Substitutions in a minibinder against thioredoxin

The target is thioredoxin from Cyanobacteriota.

Target sequence: MQIDTAEVERFIQEVNESELPVLVDFWAPGCQPCEMLSPIVDKIATQYSDHLKLIKINVEKSFSIPMHYNLDCFPTLLMFNAGQVVEKIVGTVPEAVLMKVIRKHLAT

Starting binder sequence: NREERIIKKAKKKFKKEKSFIKKAKKILGEEELSDDEFLEKLTRRLLDPKEGEEVAQKLLKGGLANSPAFWRFLRFLDKEQ

This is the structural model for those sequences.
Amino acid sequence: MQIDTAEVERFIQEVNESELPVLVDFWAPGCQPCEMLSPIVDKIATQYSDHLKLIKINVEKSFSIPMHYNLDCFPTLLMFNAGQVVEKIVGTVPEAVLMKVIRKHLAT
Amino acid sequence: NREERIIKKAKKKFKKEKSFIKKAKKILGEEELSDDEFLEKLTRRLLDPKEGEEVAQKLLKGGLANSPAFWRFLRFLDKEQ
Repeated sequence: MQIDTAEVERFIQEVNESELPVLVDFWAPGCQPCEMLSPIVDKIATQYSDHLKLIKINVEKSFSIPMHYNLDCFPTLLMFNAGQVVEKIVGTVPEAVLMKVIRKHLAT
Repeated sequence: NREERIIKKAKKKFKKEKSFIKKAKKILGEEELSDDEFLEKLTRRLLDPKEGEEVAQKLLKGGLANSPAFWRFLRFLDKEQ
């Protein structure tokens, strides 16, 4: 089993092309903690839509991307700024904690 | 040969991952195999260019998306290829 390098390269390019910080939500269907976190992530992304880009990755469909970042626990949030990972949040966290972390890296 | 070397390493590296092996056997309907026989067969299937992605997706859908051992197994196979 080899990583699909073209898929990974397209993802990296999408992140690098963003003028906004990018929040990436790695999730799996049937993952109850993912289902608990998803509406919180969606709410924050909607609230900050002019300052933040959200990408959602279904790890059952796109497993090369989580492999590239050495992820093995879900949900996991990665936050990118200027193409670099600036935050990694594994599992669920209260909305207030997540908001505080995201606000550190928002575009102005 | 290369495949046989990878199979030998996979069995050695993952033989103690009992929860992963038990769950993968159940998803694939191969519970009758010994752990060594199963790891050998699973490794061959995942290395196969025609079959490997479909087998990986079936295991992920069957519940191994939440298995850190399975993600380590996939990364191991990627590195050895």

All structures and binding effects here are computed rather than measured, and may be mistaken.

Trial 1. With the starting binder as the baseline, what does Leu60Lys/Pro68Leu/Leu77Val do in its helices 4 and 5?

Result: The variant is predicted to bind worse. Lys60 loses the leucine's packing against target Glu60 and Phe63, and Val77 loses a faint touch on target Met1. The binder docks differently, with Leu68 reaching target Phe63, Met67 and Phe74 as well as Asp72, but these gains apparently do not compensate.

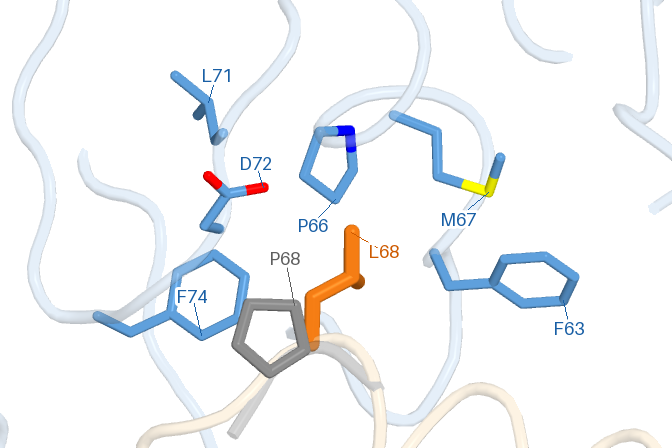
Pro68Leu near target Phe63, Met67, Asp72 and Phe74, with the old binder laid onto the new pose, the old side chain gray, the new one orange and target residues blue. Throughout, dashed lines are the polar contacts of just the one model drawn; the text follows the consensus of the predictions, so the two can differ.

Trial 2. What follows from Pro68Arg/Trp71Ile in helix 5?

Result: Predicted binding is far worse. Pro68 rested on target Asp72, while Trp71 spanned target Val59, Phe63, Pro66, Met67, Asp72 and Phe74. The variant cannot be placed reliably. Isoleucine is probably too small for this mostly nonpolar patch, though Arg68 may contribute.

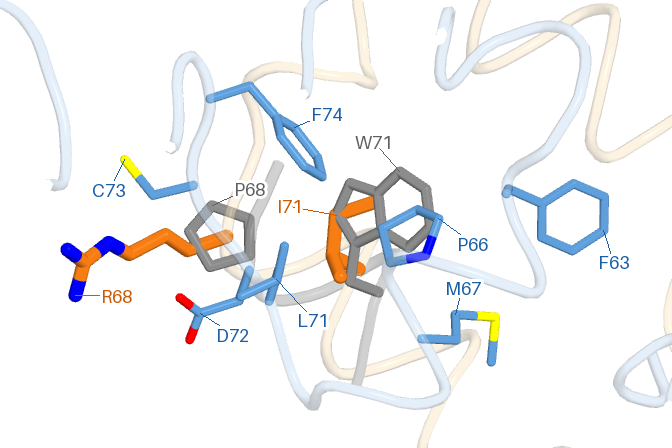
Trp71Ile and Pro68Arg beside target Phe63, Met67, Asp72 and Phe74.

Trial 3. How does Ala56Leu/Trp71Glu, in helices 4 and 5, fare?

Result: It is predicted to bind far worse, with no dependable docking. Glutamate puts a charge where tryptophan covered nonpolar surface, and leucine may crowd target Phe63, which Ala56 touched. Either could be responsible.

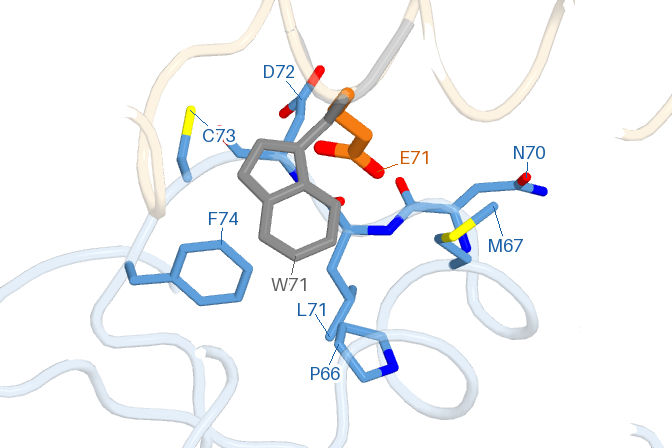
Trp71Glu, laid onto the earlier design's pose, near target Pro66, Met67, Asp72 and Phe74.

Trial 4. What about Leu28Glu/Lys50Asn/Phe70Leu, in helix 2, a loop and helix 5?

Result: This design is predicted to bind better and becomes the baseline. None of these positions makes lasting contact with the target before or after, so the contacts do not explain the gain.

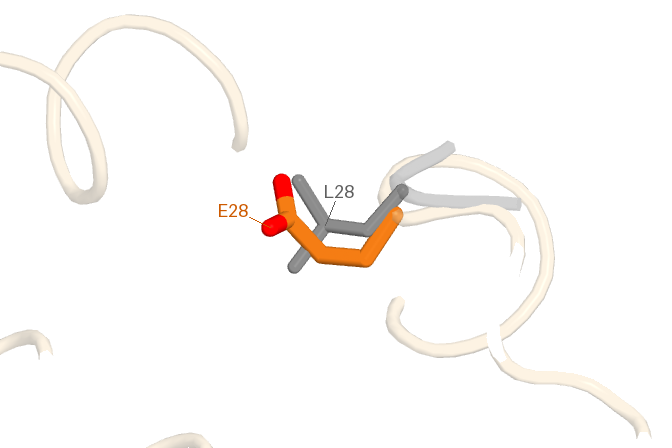
Leu28Glu, with no target residue near enough to draw.

Trial 5. How does Asn66Leu/Leu74Asn, in a loop and helix 5, compare?

Result: The pair is predicted to bind far worse. Leu66 touches target Cys31 but cannot supply the asparagine's hydrogen bond to the backbone of target Phe74. Asn74 still meets target Met1 and Met67, where a polar amide probably fits poorly. Several helix 4 contacts with target Glu60 and Phe63 also disappear, while binder Arg75 gains a hydrogen bond to target Asn70.

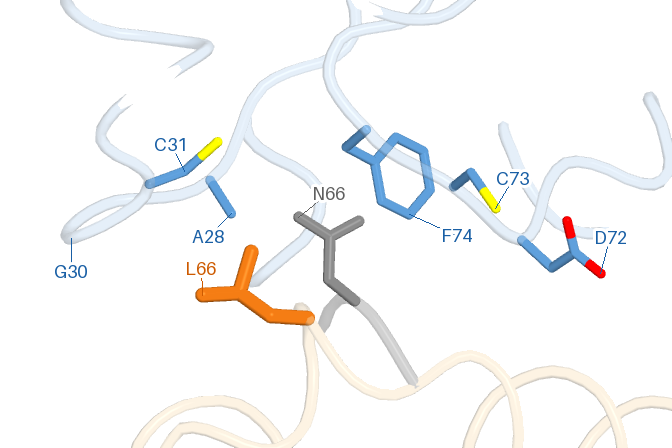
Asn66Leu near target Cys31, Cys73 and Phe74.

Trial 6. What does Ala65Asp/Leu74Phe do in the same loop and helix?

Result: Binding is predicted to be far worse. Asp65 presses on target Ala28, which alanine only grazed, and may be repelled by nearby target Glu60. Phe74 retains contact with target Met1 and Met67, but its bulk may disturb its neighbours: binder Arg75 leaves target Met67, and binder Asp78 loses its backbone hydrogen bond with target Met1.

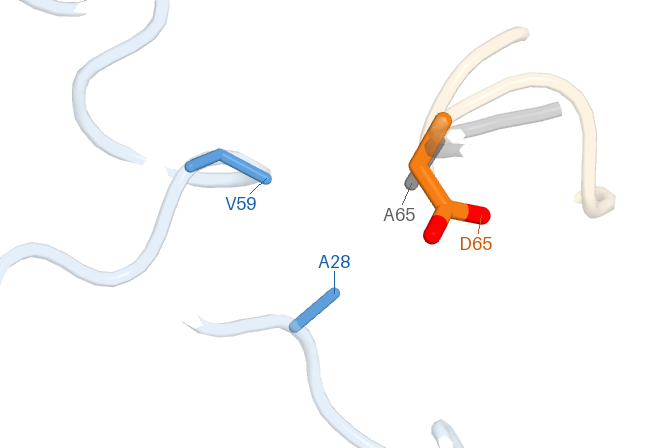
Ala65Asp beside target Ala28 and Val59.

Trial 7. What happens with Arg75Tyr/Gln81Leu, in helix 5 and at the binder's C-terminus?

Result: The variant is predicted to bind far worse. Tyr75 stays against target Asn70 but gives up target Met67 and a hydrogen bond to the backbone of target Leu71. Leu81 touches target Met1 and Gln2 without the glutamine's hydrogen bonds, and binder Asp78 loses contacts with both. The lost polar links may together explain the drop.

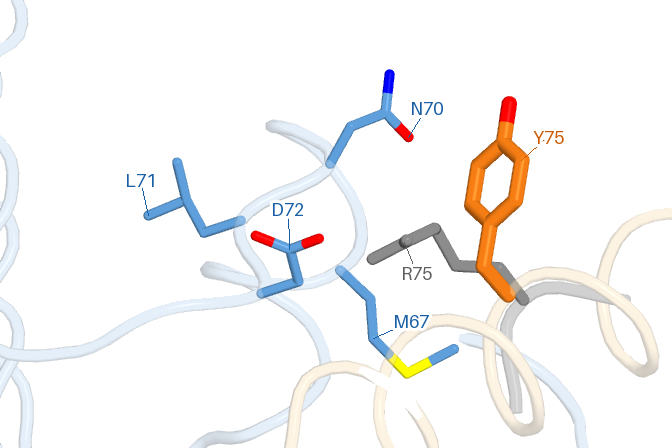
Arg75Tyr near target Met67, Asn70 and Leu71.

Trial 8. What is the effect of Lys61Arg/Pro68Met in helices 4 and 5?

Result: Predicted binding is worse. Binder positions 61 and 68 still meet target Glu60 and Asp72 respectively, so the contacts offer no explanation. Proline's rigidity may help shape helix 5 here.

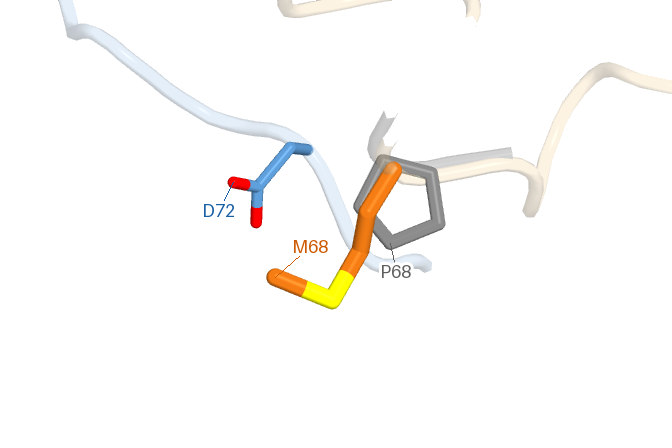
Pro68Met beside target Asp72.

Trial 9. How does Leu77Phe/Gln81Leu, toward the binder's C-terminus, fare?

Result: It is predicted to bind far worse. Phe77, like leucine, only brushes target Met1. Leu81 loses the hydrogen bonds to the backbone of target Met1 and Gln2, and binder Asp78 again lets go of both. Two similar setbacks cast suspicion on Gln81Leu, although it is never tested alone.

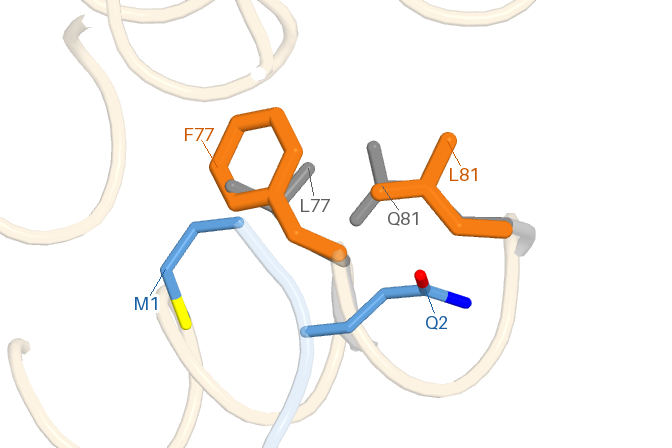
Gln81Leu and Leu77Phe near target Met1 and Gln2.

Trial 10. What comes of Asn66Gln/Leu74Met, in a loop and helix 5?

Result: The design is predicted to bind better, and both substitutions join the baseline. The longer Gln66 keeps the hydrogen bond to the backbone of target Phe74 while also reaching target Cys31. Met74 lies against target Met1 and Met67 as leucine did, and its flexible nonpolar chain may fit them more comfortably. Their contributions cannot be separated.

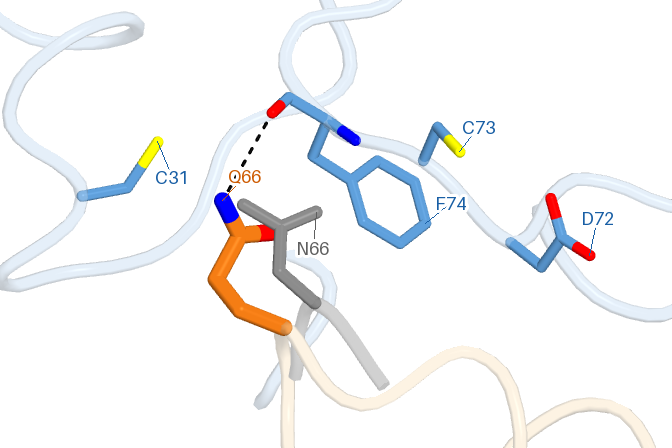
Asn66Gln near target Cys31, Cys73 and Phe74.

Trial 11. What does Arg75Lys/Gln81Asn do toward the binder's C-terminus?

Result: Predicted binding is about the same, and the baseline stays. Lys75 trades the arginine's contacts for a hydrogen bond to the backbone of target Met67. The shorter Asn81 hardly reaches target Met1 and Gln2, but binder Leu77 settles against that methionine, perhaps compensating.

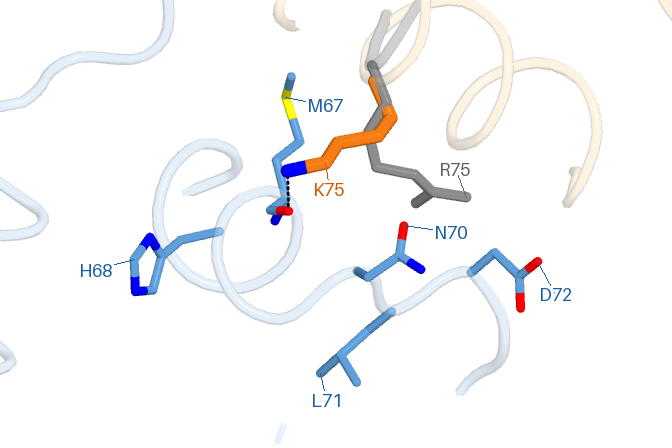
Arg75Lys near target Met67, Asn70 and Leu71.

Trial 12. How does Ala56Ser/Lys61Thr in helix 4 compare?

Result: This pair is predicted to bind worse. Ser56 still touches target Phe63 and Thr61 target Glu60, leaving the cause unclear. A hydroxyl may suit the aromatic ring less well, and threonine removes a positive charge beside an acid.

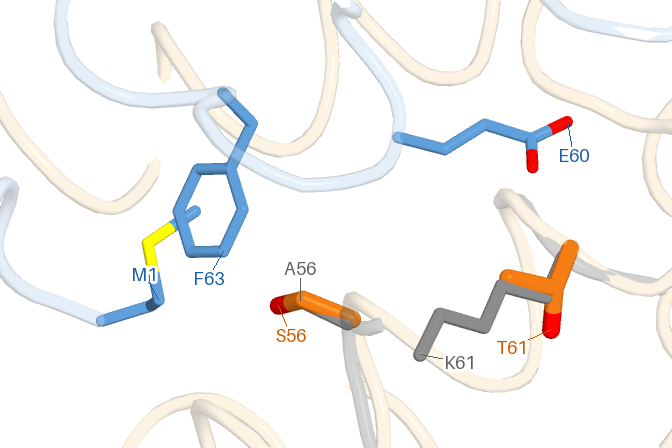
Ala56Ser and Lys61Thr near target Met1, Glu60 and Phe63.

Trial 13. What about Glu53Lys/Leu60Asp, also in helix 4?

Result: Binding is predicted to be far worse, and no convincing complex emerges. Both original residues lay against target Phe63. Aspartate would remove the leucine's nonpolar cover and put a negative charge beside target Glu60, though the charge reversal at binder position 53 could also matter.

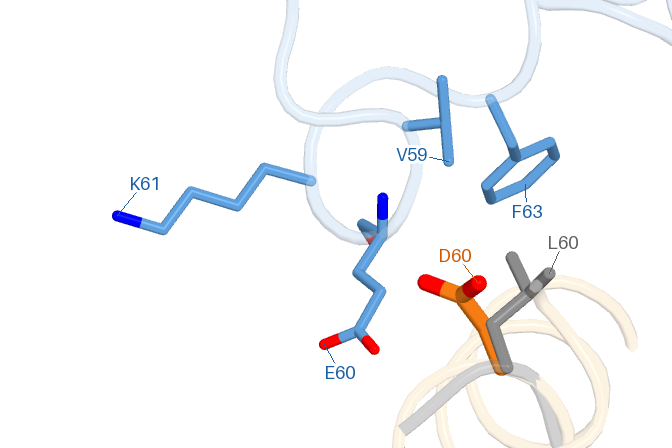
Leu60Asp, laid onto the earlier design's pose, near target Glu60 and Phe63.

Trial 14. What follows from Leu46Arg/Met74Lys in helices 3 and 5?

Result: The variant is predicted to bind far worse, and its placement is uncertain. Leu46 shared a backbone hydrogen bond with target Met1, and Met74 nestled against target Met1 and Met67. Burying positive charge beside these methionines is probably costly.

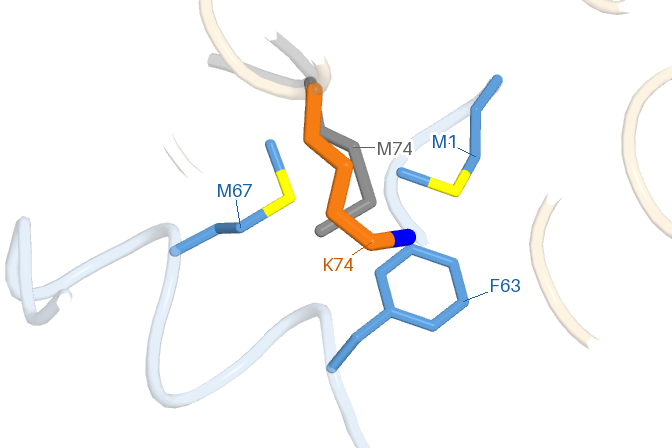
Met74Lys near target Met1, Phe63 and Met67.

Trial 15. What happens with Gln57Glu/Leu60Ala in helix 4?

Result: It is predicted to bind worse. Both positions still touch target Phe63, but alanine offers less surface. Contacts rearrange elsewhere: binder Glu53 moves from target Phe63 to Met1, and binder Gln66 loses its hydrogen bond to target Phe74. New packing by binder Met74 and Asp78 apparently falls short of offsetting this.

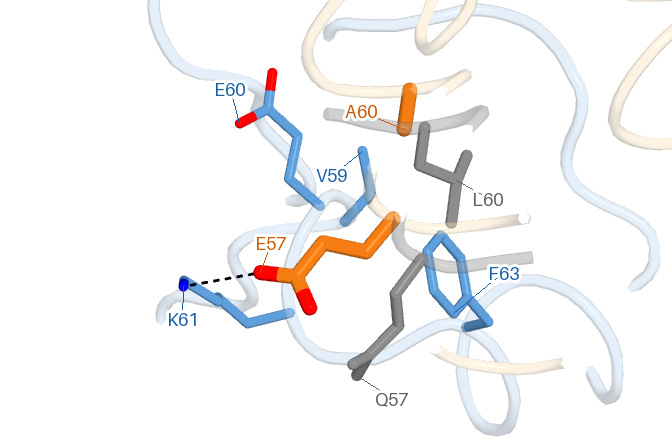
Leu60Ala and Gln57Glu beside target Glu60, Lys61 and Phe63.

Trial 16. How does Leu46Ile/Ala65Glu, in helix 3 and a loop, fare?

Result: Predicted binding is worse. Ile46 touches target Met1 but loses the backbone hydrogen bond. Glu65 meets target Ala28 and, like the earlier aspartate, sits close to target Glu60, again suggesting repulsion.

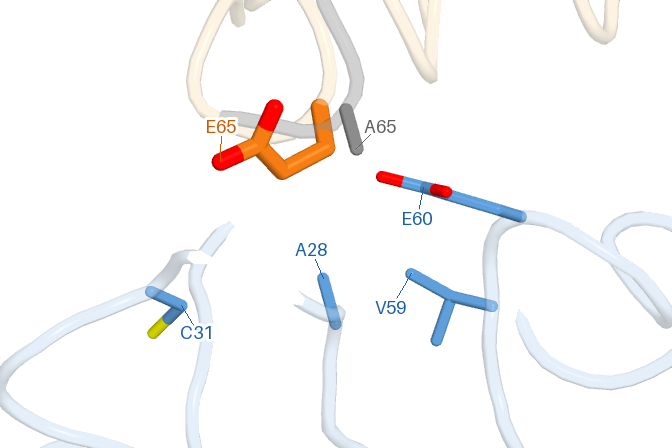
Ala65Glu near target Ala28, Val59 and Glu60.

Trial 17. What is the effect of Thr43Ala/Asp78Ala in helices 3 and 5?

Result: The design is predicted to bind better and becomes the baseline. Binder position 43 has no stable target contact either way. Ala78 keeps the packing on target Ile3 without the aspartate's hydrogen bonds. Target Met1 now bonds with the backbone of binder Leu77 instead of positions 46 and 78, and binder Gln81 releases target Gln2. Removing a charge beside isoleucine may help, as may alanine's preference for helices, but neither substitution is isolated.

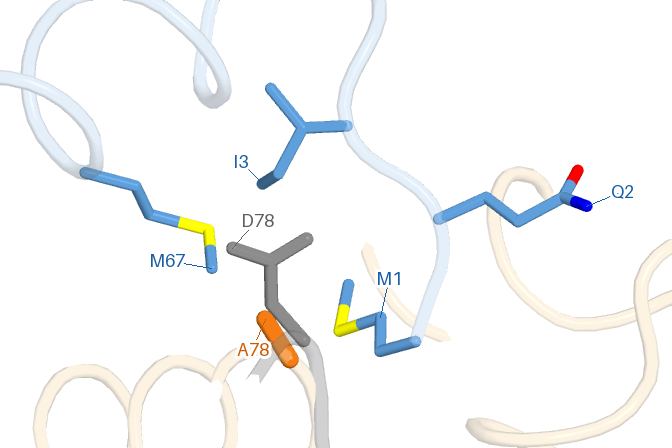
Asp78Ala near target Met1, Gln2 and Ile3.

Trial 18. What does Gln57Arg/Arg75Tyr do in helices 4 and 5?

Result: It is predicted to bind about as well, so the baseline stays. Arg57 keeps target Phe63 and adds hydrogen bonds to the backbone of target Glu60 and Lys61, while Tyr75 retains target Asn70. Binder Arg72 replaces Pro68 against target Asp72, and binder Gln66 loses its hydrogen bond to target Phe74. Gains and losses may cancel.

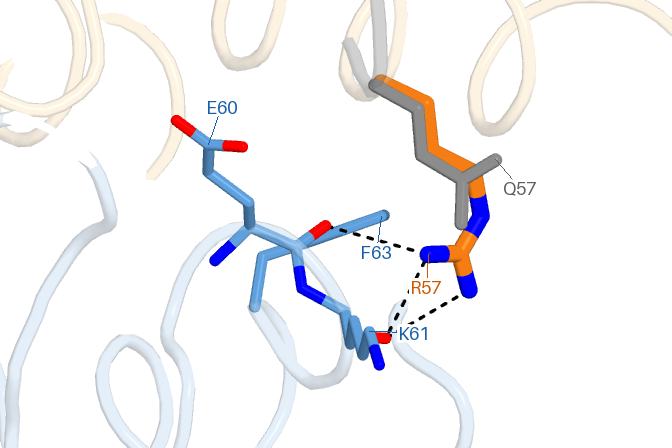
Gln57Arg near target Glu60, Lys61 and Phe63.

The best design comes from trial 17 and is predicted to bind far better than the start. It carries Leu28Glu/Thr43Ala/Lys50Asn/Asn66Gln/Phe70Leu/Leu74Met/Asp78Ala.

Final binder sequence: NREERIIKKAKKKFKKEKSFIKKAKKIEGEEELSDDEFLEKLARRLLDPNEGEEVAQKLLKGGLAQSPALWRFMRFLAKEQ

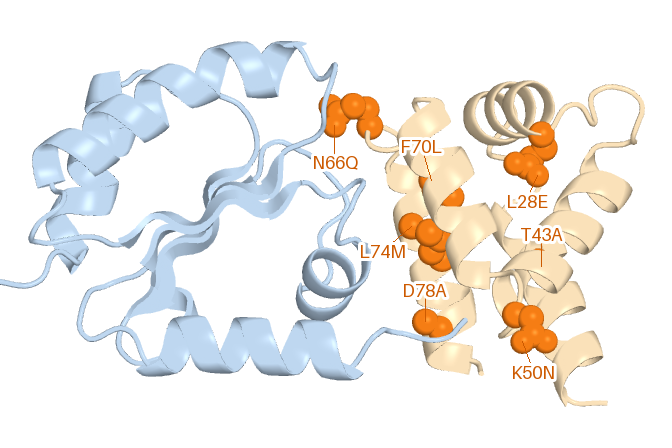
The final complex, with the target pale blue, the binder pale orange and side chains that differ from the start as orange spheres.

Because substitutions come in groups, each position's preference is an inference. The predictions favor nonpolar cover around target Phe63 and Met67: a broad aromatic Trp71 on the binder, supported by a small Ala56, a larger Leu60 and a flexible Met74. They also favor an amide at binder position 66, with glutamine reaching both target Cys31 and the backbone of target Phe74, a small Ala78 against target Ile3, and keeping binder Lys61 and Pro68. Binder position 75 can accommodate lysine or tyrosine in some combinations, while position 81 fares best with a polar amide.

The predictions disfavor designs with charged residues at binder positions 60, 71 or 74, smaller side chains at 60 or 71, asparagine or phenylalanine at 74, leucine at 66 or 81, or an acid at 65 beside target Glu60.